The target is 7,8-dihydroneopterin aldolase from a Chlamydiota bacterium.

Target sequence: MRGIIKIADLKVRCTIGVSSEEREKEQELSIDLDLESNFSKCVTTDAIEDAINYDEVIQLVRQTALSKPFRLLETFASELLHALFESFPVSWAKITVKKPALCAAIELERRR

Starting minibinder sequence: SEEEREEEERKIKIEILRELYPTVIYIRKEAKRKGVSISALKAVAGIVWEPDVSFEEFLRAVEELKRLFKEYLKKLQ

Modelled complex:
């Protein structure tokens, strides 16, 4: 049984921007995540250890966002995708990173 | 001023988080590879990366996380 976990409007603070002055200030990003995985075991056991834990996904997003001063949203999204595939049993993922102050967004997806 | 103190605390927090990040990632990867549970470390890291905890609570959680680093790095040898 394949399913998609959706996290919407996750607010994340980060230091991101092309100029060094921009990167010295925290900015808020809005992140949407779609994560495809196999739900067959967790729907049978009803056990959190057999599922992708939403809190752990959010923790990884926050850790990645503050890991370094990114210049580009594309670079952040790419590193986050890599981290998600490495940390969780995900077969497909889509990340939308929104910069609300500029009404701009990027979207990146990857299949295993 | 209060505003200046809060800004200094935010800068210190970001610097600490960047310092801790490589070790958290290393332990997570090694624990997954070796089948070792790290639930305590995950819980404390959640507090450390929580945006709304007080600076005092943040520092206490960082101290606890560093103690857990020593424990798990020994386990994962």
């Amino acid at each position: 049984m394949r399913g998609i976990i959706k996290i919407a409007d996750l607010k994340v603070r980060c230091t991101i921007g092309v100029s060094s002055e921009e990167r010295e200030k925290e900015q808020e990003l809005s992140i949407d995540l779609d994560l495809e995985s196999n739900f067959s075991k967790c729907v049978t056991t009803d056990a959190i250890e057999d599922a992708i834990n939403y809190d752990e996904v959010i923790q990884l997003v926050r850790q990645t966002a503050l890991s370094k001063p990114f210049r580009l949203l594309e670079t952040f999204a790419s590193e986050l995708l890599h981290a998600l595939f490495e940390s969780f049993p995900v077969s497909w993922a889509k990340i939308t990173v929104k910069k609300p102050a500029l009404c701009a967004a990027i979207e990146l997806e990857r299949r295993r | 001023s209060e505003e200046e103190r809060e800004e200094e605390e935010r800068k210190i927090k970001i610097e600490i988080l960047r310092e801790l990040y490589p070790t958290v990632i290393y332990i997570r990867k090694e624990a997954k590879r070796k089948g070792v549970s790290i639930s305590a470390l995950k819980a404390v890291a959640g507090i450390v990366w929580e945006p709304d905890v007080s600076f005092e609570e943040f520092l206490r959680a960082v101290e606890e996380l560093k103690r857990l680093f020593k424990e798990y790095l020994k386990k994962l040898q």

All structures here, and all effects on binding, are computed rather than measured.

## Step 1: Position 49

Q: Trp49, in the binder's second helix, rests against the target's Gln63. Would a variant with leucine in place of Trp49 outcompete the starting design?

A: No, it is predicted to lose by a wide margin. No reliable bound arrangement emerges, perhaps because leucine cannot replace the broad surface of the indole ring. The starting design remains the parent, meaning the best design so far.

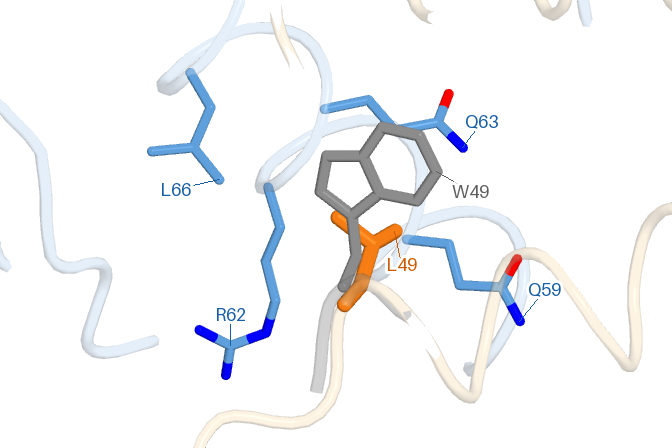
Leucine in place of Trp49 near target Gln59, Arg62, Gln63 and Leu66, with the old side chain gray, the new one orange and target residues blue. Here and below, any dashes link polar atoms that lie close in one sampled model; the text goes by what most predictions agree on, which may be fewer bonds.

## Step 2: Position 32

Q: Lys32, in the binder's first helix, hydrogen-bonds to the backbone of target Glu86. Is phenylalanine in place of Lys32 an upgrade for binding?

A: Yes, it is a predicted upgrade, and this variant becomes the parent. The ring lies against target Glu86, Ser87, Phe88 and Pro89, where broad packing probably outweighs the hydrogen bond. Binder Arg28 also shifts, leaving target Gln63 to bond with the Glu56 backbone and touch Leu60.

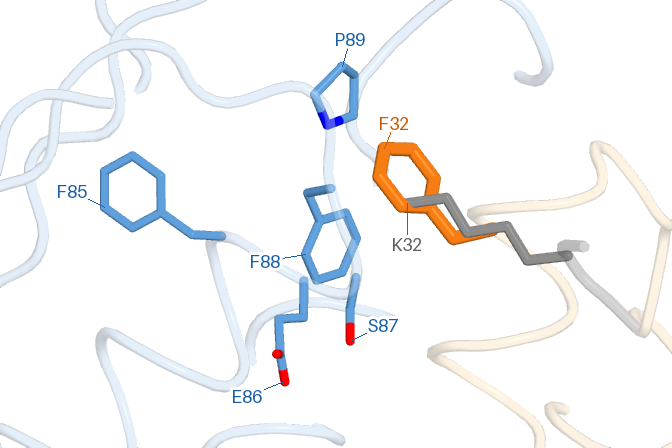
Phenylalanine in place of Lys32, beside target Phe85 through Pro89.

## Step 3: Positions 18, 24 and 28

Q: Binder Arg18 hydrogen-bonds to target Thr15 and lies along the Ser67–Pro69 loop. Binder Val24 grazes target Gln63, and binder Arg28 engages target Glu56 and Leu60. With glutamine in place of Arg18 and asparagine in place of both Val24 and Arg28, would the complex be more or less stable?

A: Much less stable, by prediction. The new residues hydrogen-bond to the target's Leu66 backbone, Gln63 and Ser87, respectively, but the contacts with Thr15, Pro69 and Leu60 disappear. The new bonds apparently cannot compensate for the arginines' lost reach, though no substitution is tested alone.

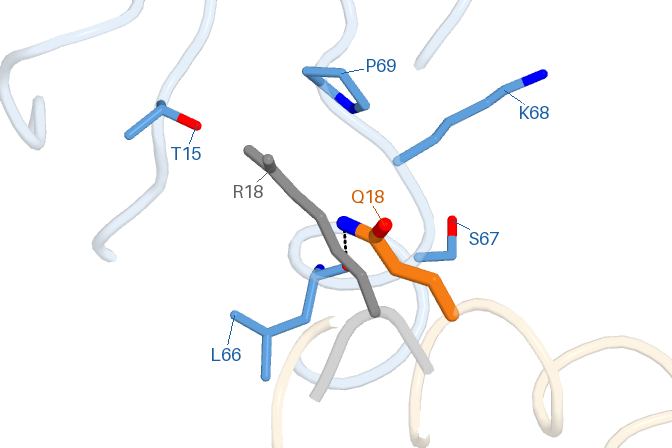
Glutamine in place of Arg18, near target Thr15 and Leu66 through Pro69.

## Step 4: Positions 21, 32 and 50

Q: Binder Tyr21 touches target Gln63, Thr64 and Ser67, binder Phe32 covers the target's Glu86–Pro89 patch, and binder Glu50 forms a salt bridge with target Arg62. Would a variant with proline in place of Tyr21, histidine in place of Phe32 and glutamine in place of Glu50 outcompete the parent?

A: No, it is expected to lose heavily. The binder cannot be placed with confidence. Proline may distort the first helix, while the other substitutions reduce hydrophobic surface and remove a charge.

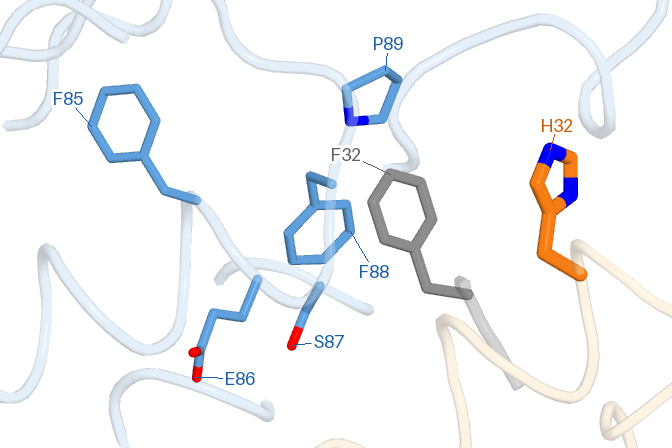
Histidine in place of Phe32, overlaid on the parent's pose beside target Phe85 through Pro89.

## Step 5: Positions 21, 32 and 51

Q: Binder Tyr21 and Phe32 pack as before, and binder Pro51 leans on target Arg62. Is it an upgrade to put phenylalanine in place of Tyr21, arginine in place of Phe32 and asparagine in place of Pro51?

A: No, it is a large predicted downgrade, with no convincing complex. A flexible, charged residue at position 32 may undo the ring's benefit, but the other substitutions could also contribute.

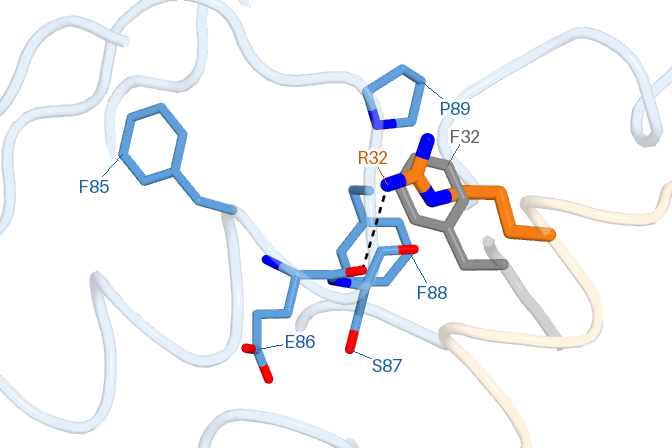
Arginine in place of Phe32, beside target Phe85 through Pro89.

## Step 6: Positions 15, 37 and 54

Q: The binder's helical Glu15 and loop residues Ser37 and Ser54 make no lasting target contact. With proline in place of Glu15, asparagine in place of Ser37 and proline in place of Ser54, would the complex be more or less stable?

A: Much more stable, as modelled, and all three substitutions pass into the new parent. None touches the target steadily, yet binder Arg10 now meets target Arg13 and forms a salt bridge with Glu26, while binder Val24 settles against target Gln63. A change in the binder's shape could be responsible, but direct contacts do not reveal which substitution matters.

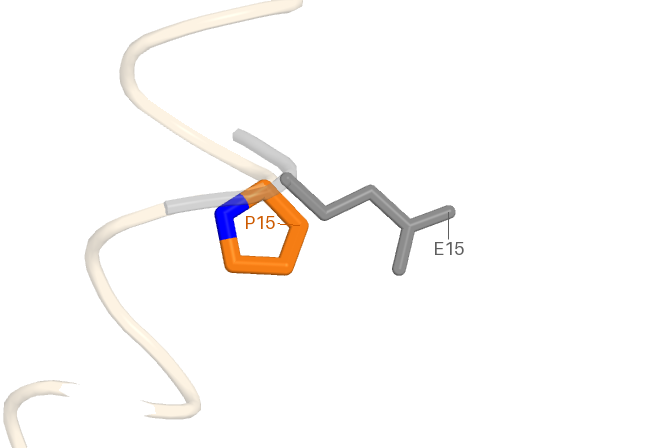
Proline in place of Glu15, with no target residue close enough to draw.

## Step 7: Positions 32, 42 and 50

Q: Binder Phe32 covers the target's Glu86–Pro89 patch, while binder Lys42 and Glu50 pair with target Glu56 and Arg62, respectively. Would a variant with tryptophan in place of Phe32, tyrosine in place of Lys42 and proline in place of Glu50 outcompete the parent?

A: No, it is predicted to fall far behind. All three new residues touch the target, but both salt bridges vanish and tryptophan misses target Glu86. Packing seems a poor exchange for those charge pairs.

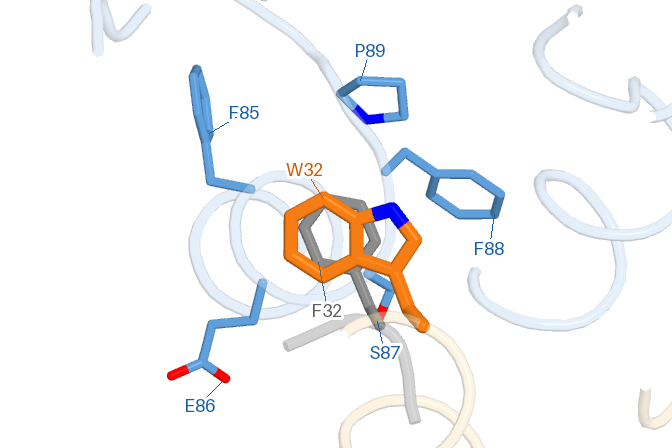
Tryptophan in place of Phe32, beside target Phe85 through Pro89.

## Step 8: Positions 18, 45 and 50

Q: Binder Arg18 lines the target's Ser67–Pro69 loop, binder Ala45 skims target Gln59 and Gln63, and binder Glu50 pairs with target Arg62. Is it an upgrade to put isoleucine in place of Arg18, leucine in place of Ala45 and proline in place of Glu50?

A: No, it is a steep computed downgrade, without a dependable pose. Lost reach at position 18 and lost charge at position 50 are both plausible causes.

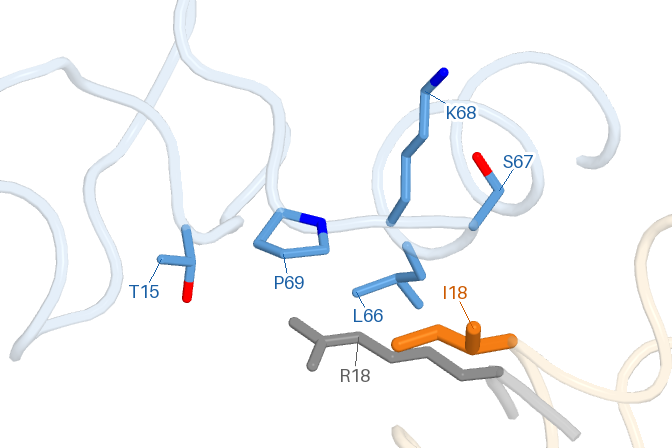
Isoleucine in place of Arg18, near target Thr15 and Leu66 through Pro69.

## Step 9: Positions 14, 15 and 24

Q: Binder Ile14 brushes target Glu26 and Leu66, binder Pro15 has no steady partner, and binder Val24 touches target Gln63. Would arginine in place of Ile14, glutamate in place of Pro15 and leucine in place of Val24 make the complex more or less stable?

A: Far less stable, by prediction. Arg14 touches target Thr15 and pairs with Glu26, and binder Leu24 still meets target Gln63. However, binder Arg10 loses target Arg13 and Glu26. The new arginine may displace it, or removing the proline may reverse a helpful change in shape.

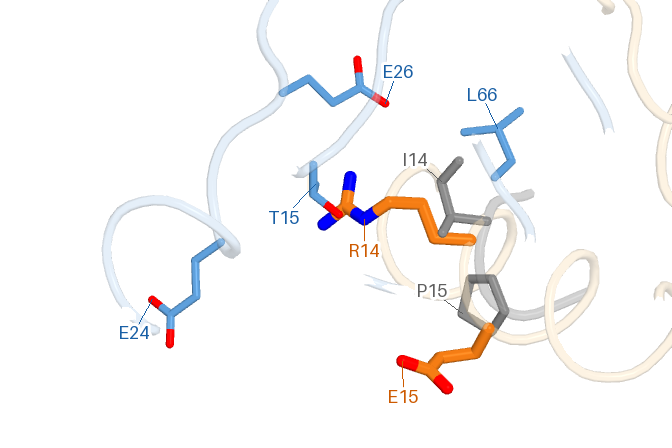
Arginine in place of Ile14 and glutamate in place of Pro15, with target Thr15, Glu24, Glu26 and Leu66.

## Step 10: Position 24

Q: Binder Val24 sits against target Gln63. Would a variant with glutamine in place of Val24 outcompete the parent?

A: No, it is expected to lose. Gln24 still touches Gln63, but the hydrogen bond that binder Arg28 makes to that residue in the current parent disappears. The longer, polar side chain may interfere with its neighbor.

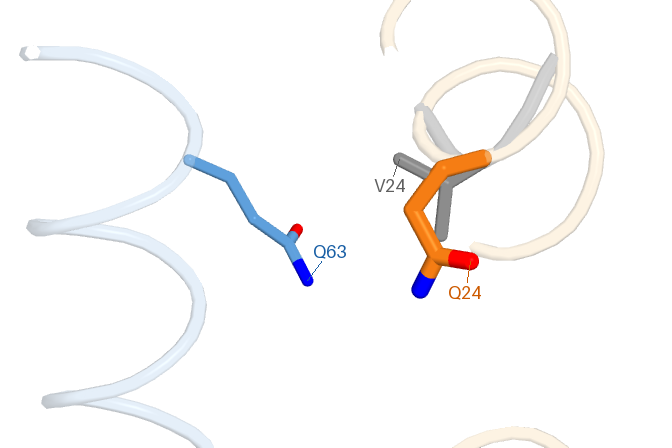
Glutamine in place of Val24, beside target Gln63.

## Step 11: Position 29

Q: Binder Lys29 lies against target Glu86 and forms a salt bridge with it. Is asparagine in place of Lys29 an upgrade?

A: No, it is a predicted downgrade. Asn29 still touches Glu86 and adds a hydrogen bond to target Ser87, but this probably cannot replace the charge pair. Binder Val24 and Arg28 also let go of target Gln63.

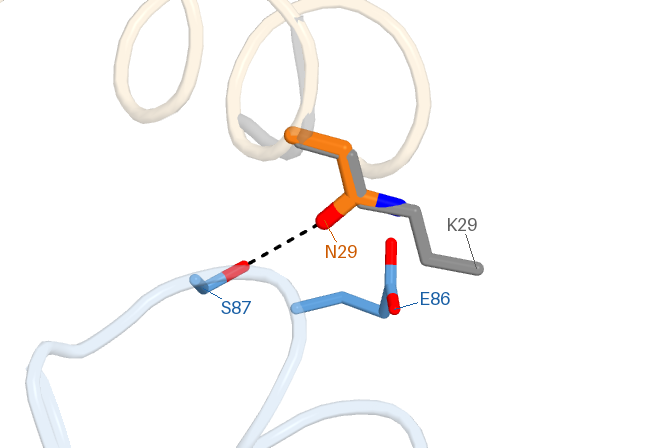
Asparagine in place of Lys29, beside target Glu86 and Ser87.

## Step 12: Positions 7, 18 and 42

Q: Binder Glu7 and Lys42 pair with target Arg13 and Glu56, respectively, and binder Arg18 lines the target's Ser67–Pro69 loop. Would serine in place of Glu7, lysine in place of Arg18 and asparagine in place of Lys42 leave the complex more or less stable?

A: Much less stable, as computed. Both salt bridges go, although Asn42 hydrogen-bonds to target Glu56. Lys18 moves to target Leu66, hinting that positive charge alone does not reproduce arginine's fit.

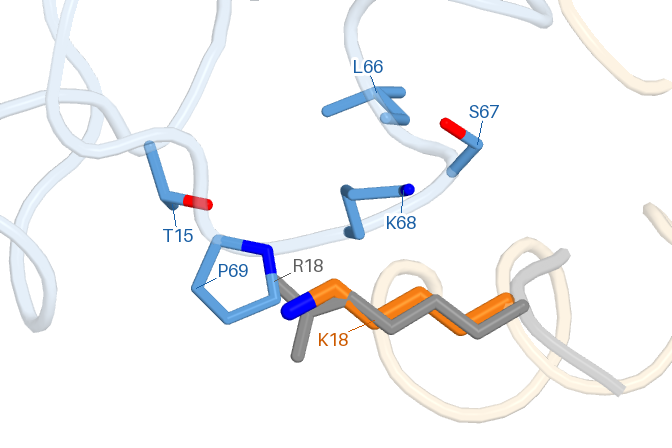
Lysine in place of Arg18, near target Thr15 and Leu66 through Pro69.

## Step 13: Positions 7, 32 and 45

Q: Binder Glu7 pairs with target Arg13, binder Phe32 covers target Glu86–Pro89, and binder Ala45 skims target Gln59 and Gln63. Would a variant with lysine in place of Glu7, methionine in place of Phe32 and leucine in place of Ala45 outcompete the parent?

A: No, it is predicted to lose badly. Lys7 gives up the salt bridge, Met32 misses target Pro89, and Leu45 gains no packing. Several losses probably add together.

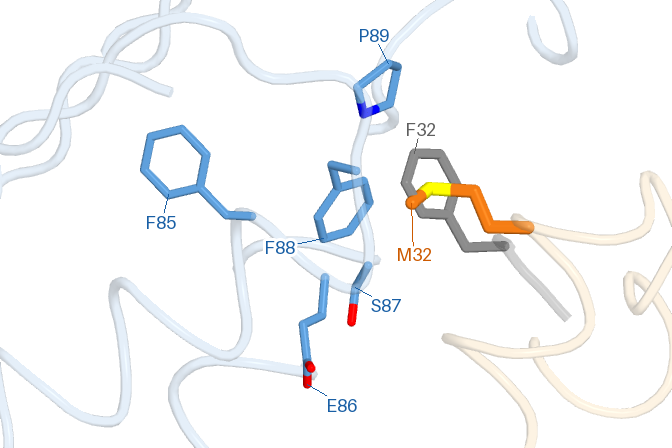
Methionine in place of Phe32, beside target Phe85 through Pro89.

## Step 14: Positions 18, 29 and 45

Q: Binder Arg18 lines target Ser67–Pro69, binder Lys29 pairs with target Glu86, and binder Ala45 grazes target Gln59 and Gln63. Is it an upgrade to put lysine in place of Arg18, glutamate in place of Lys29 and arginine in place of Ala45?

A: No, it is a major predicted downgrade, and no trustworthy pose emerges. Glu29 may repel target Glu86, and binder Arg45 may crowd the interface.

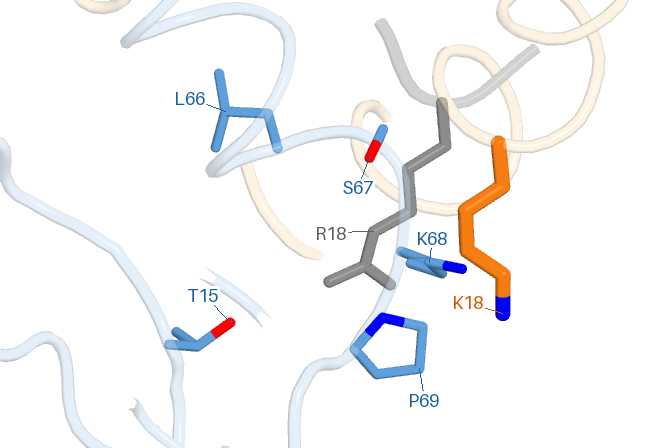
Lysine in place of Arg18, with target Thr15 and Leu66 through Pro69.

## Step 15: Positions 25, 28 and 50

Q: Binder Ile25 brushes target Leu60 and Ala83. Binder Arg28 touches target Leu60 and hydrogen-bonds to Gln59, Gln63 and the Glu56 backbone, while binder Glu50 pairs with target Arg62. Would valine in place of Ile25, methionine in place of Arg28 and glutamine in place of Glu50 make the complex more or less stable?

A: Far less stable, as modelled. Val25 and Gln50 make no steady contact, and Met28 only grazes the target. Losing arginine's hydrogen bonds along with the salt bridge is the likely cause.

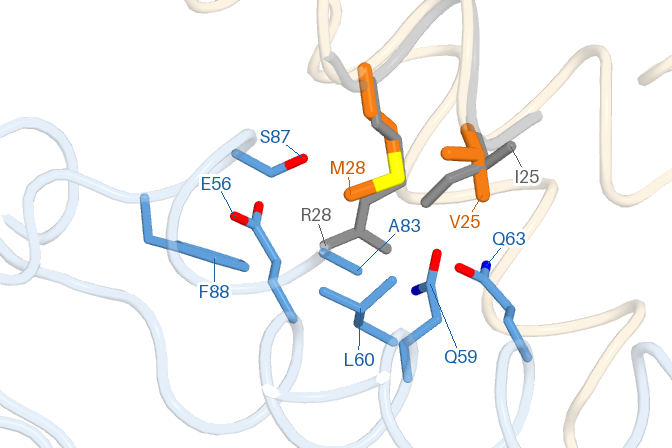
Methionine in place of Arg28 and valine in place of Ile25, near target residues including Glu56, Gln59, Leu60, Gln63 and Ala83.

## Step 16: Positions 18, 32 and 50

Q: Binder Arg18, Phe32 and Glu50 engage target Ser67–Pro69, Glu86–Pro89 and Arg62, respectively. Would a variant with glutamate in place of Arg18, leucine in place of Phe32 and lysine in place of Glu50 outcompete the parent?

A: No, it is expected to trail by a long way. Glu18 loses target Pro69, Leu32 retains only target Ser87, and Lys50 disengages from target Arg62, probably through charge repulsion. Any of these could contribute.

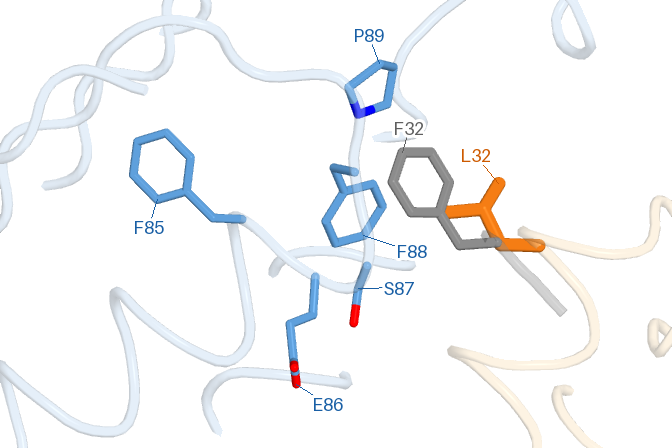
Leucine in place of Phe32, beside target Phe85 through Pro89.

## Step 17: Position 32

Q: Binder Phe32 spans target Glu86 through Pro89. Is leucine in place of Phe32, on its own, an upgrade?

A: No, it is a large predicted downgrade. Leucine reaches only target Ser87, and binder Val24 and Arg28 lose contacts too. Hydrophobicity alone seems insufficient without the ring's size and flat shape.

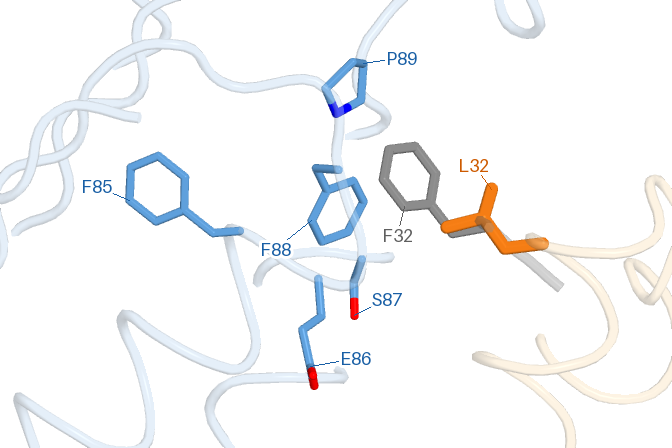
Leucine in place of Phe32, with target Phe85 through Pro89.

## Step 18: Position 18

Q: Binder Arg18 lies along target Ser67, Lys68 and Pro69. With leucine in place of Arg18, would the complex be more or less stable?

A: Much less stable, by prediction, with no well-defined pose. This loop probably suits arginine's length and flat, polar tip, consistent with the losses in every other variant that replaces it.

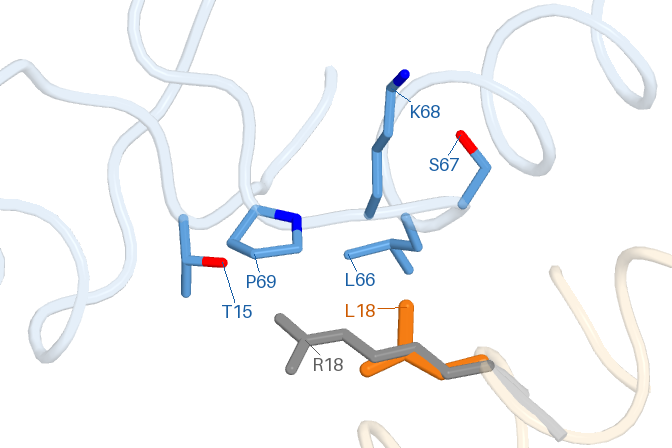
Leucine in place of Arg18, near target Thr15 and Leu66 through Pro69.

## What this target wants

The best design comes from step 6 and is predicted to bind far better than the start. It carries proline in place of Glu15, phenylalanine in place of Lys32, asparagine in place of Ser37 and proline in place of Ser54.

Final sequence: SEEEREEEERKIKIPILRELYPTVIYIRKEAFRKGVNISALKAVAGIVWEPDVPFEEFLRAVEELKRLFKEYLKKLQ

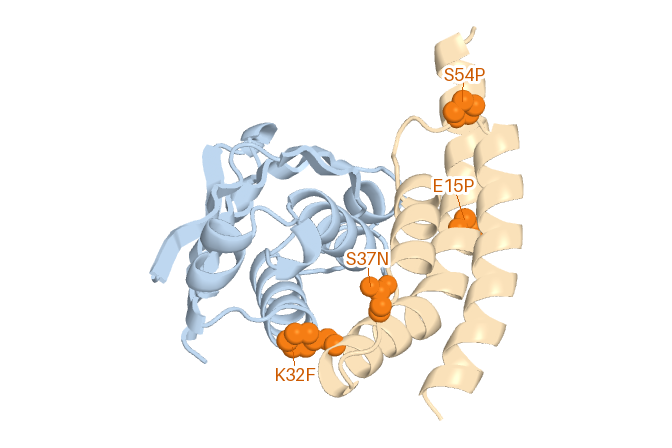
The final complex, with the target pale blue, the binder pale orange and side chains that differ from the start as orange spheres.

The predictions favor phenylalanine at binder position 32 against target Glu86–Pro89, arginine at 18 along target Ser67–Pro69, and tryptophan at 49 against target Arg62 and Gln63. They also favor compact valine at 24 beside target Gln63 and positively charged lysine at 29 opposite target Glu86. Single substitutions support each of these choices.

With less certainty, because the evidence comes from combined substitutions, they favor binder Tyr21 for packing, Arg28 for hydrogen bonds, and Glu7, Lys42 and Glu50 as charge partners for target Arg13, Glu56 and Arg62. Binder Pro15, Asn37 and Pro54 help as a group, possibly by bringing Arg10 to target Glu26.

The predictions argue against leucine at binder positions 18, 32 or 49, against neutralizing or reversing paired charges, and against trading the long interface arginines for shorter side chains, even ones that form new hydrogen bonds.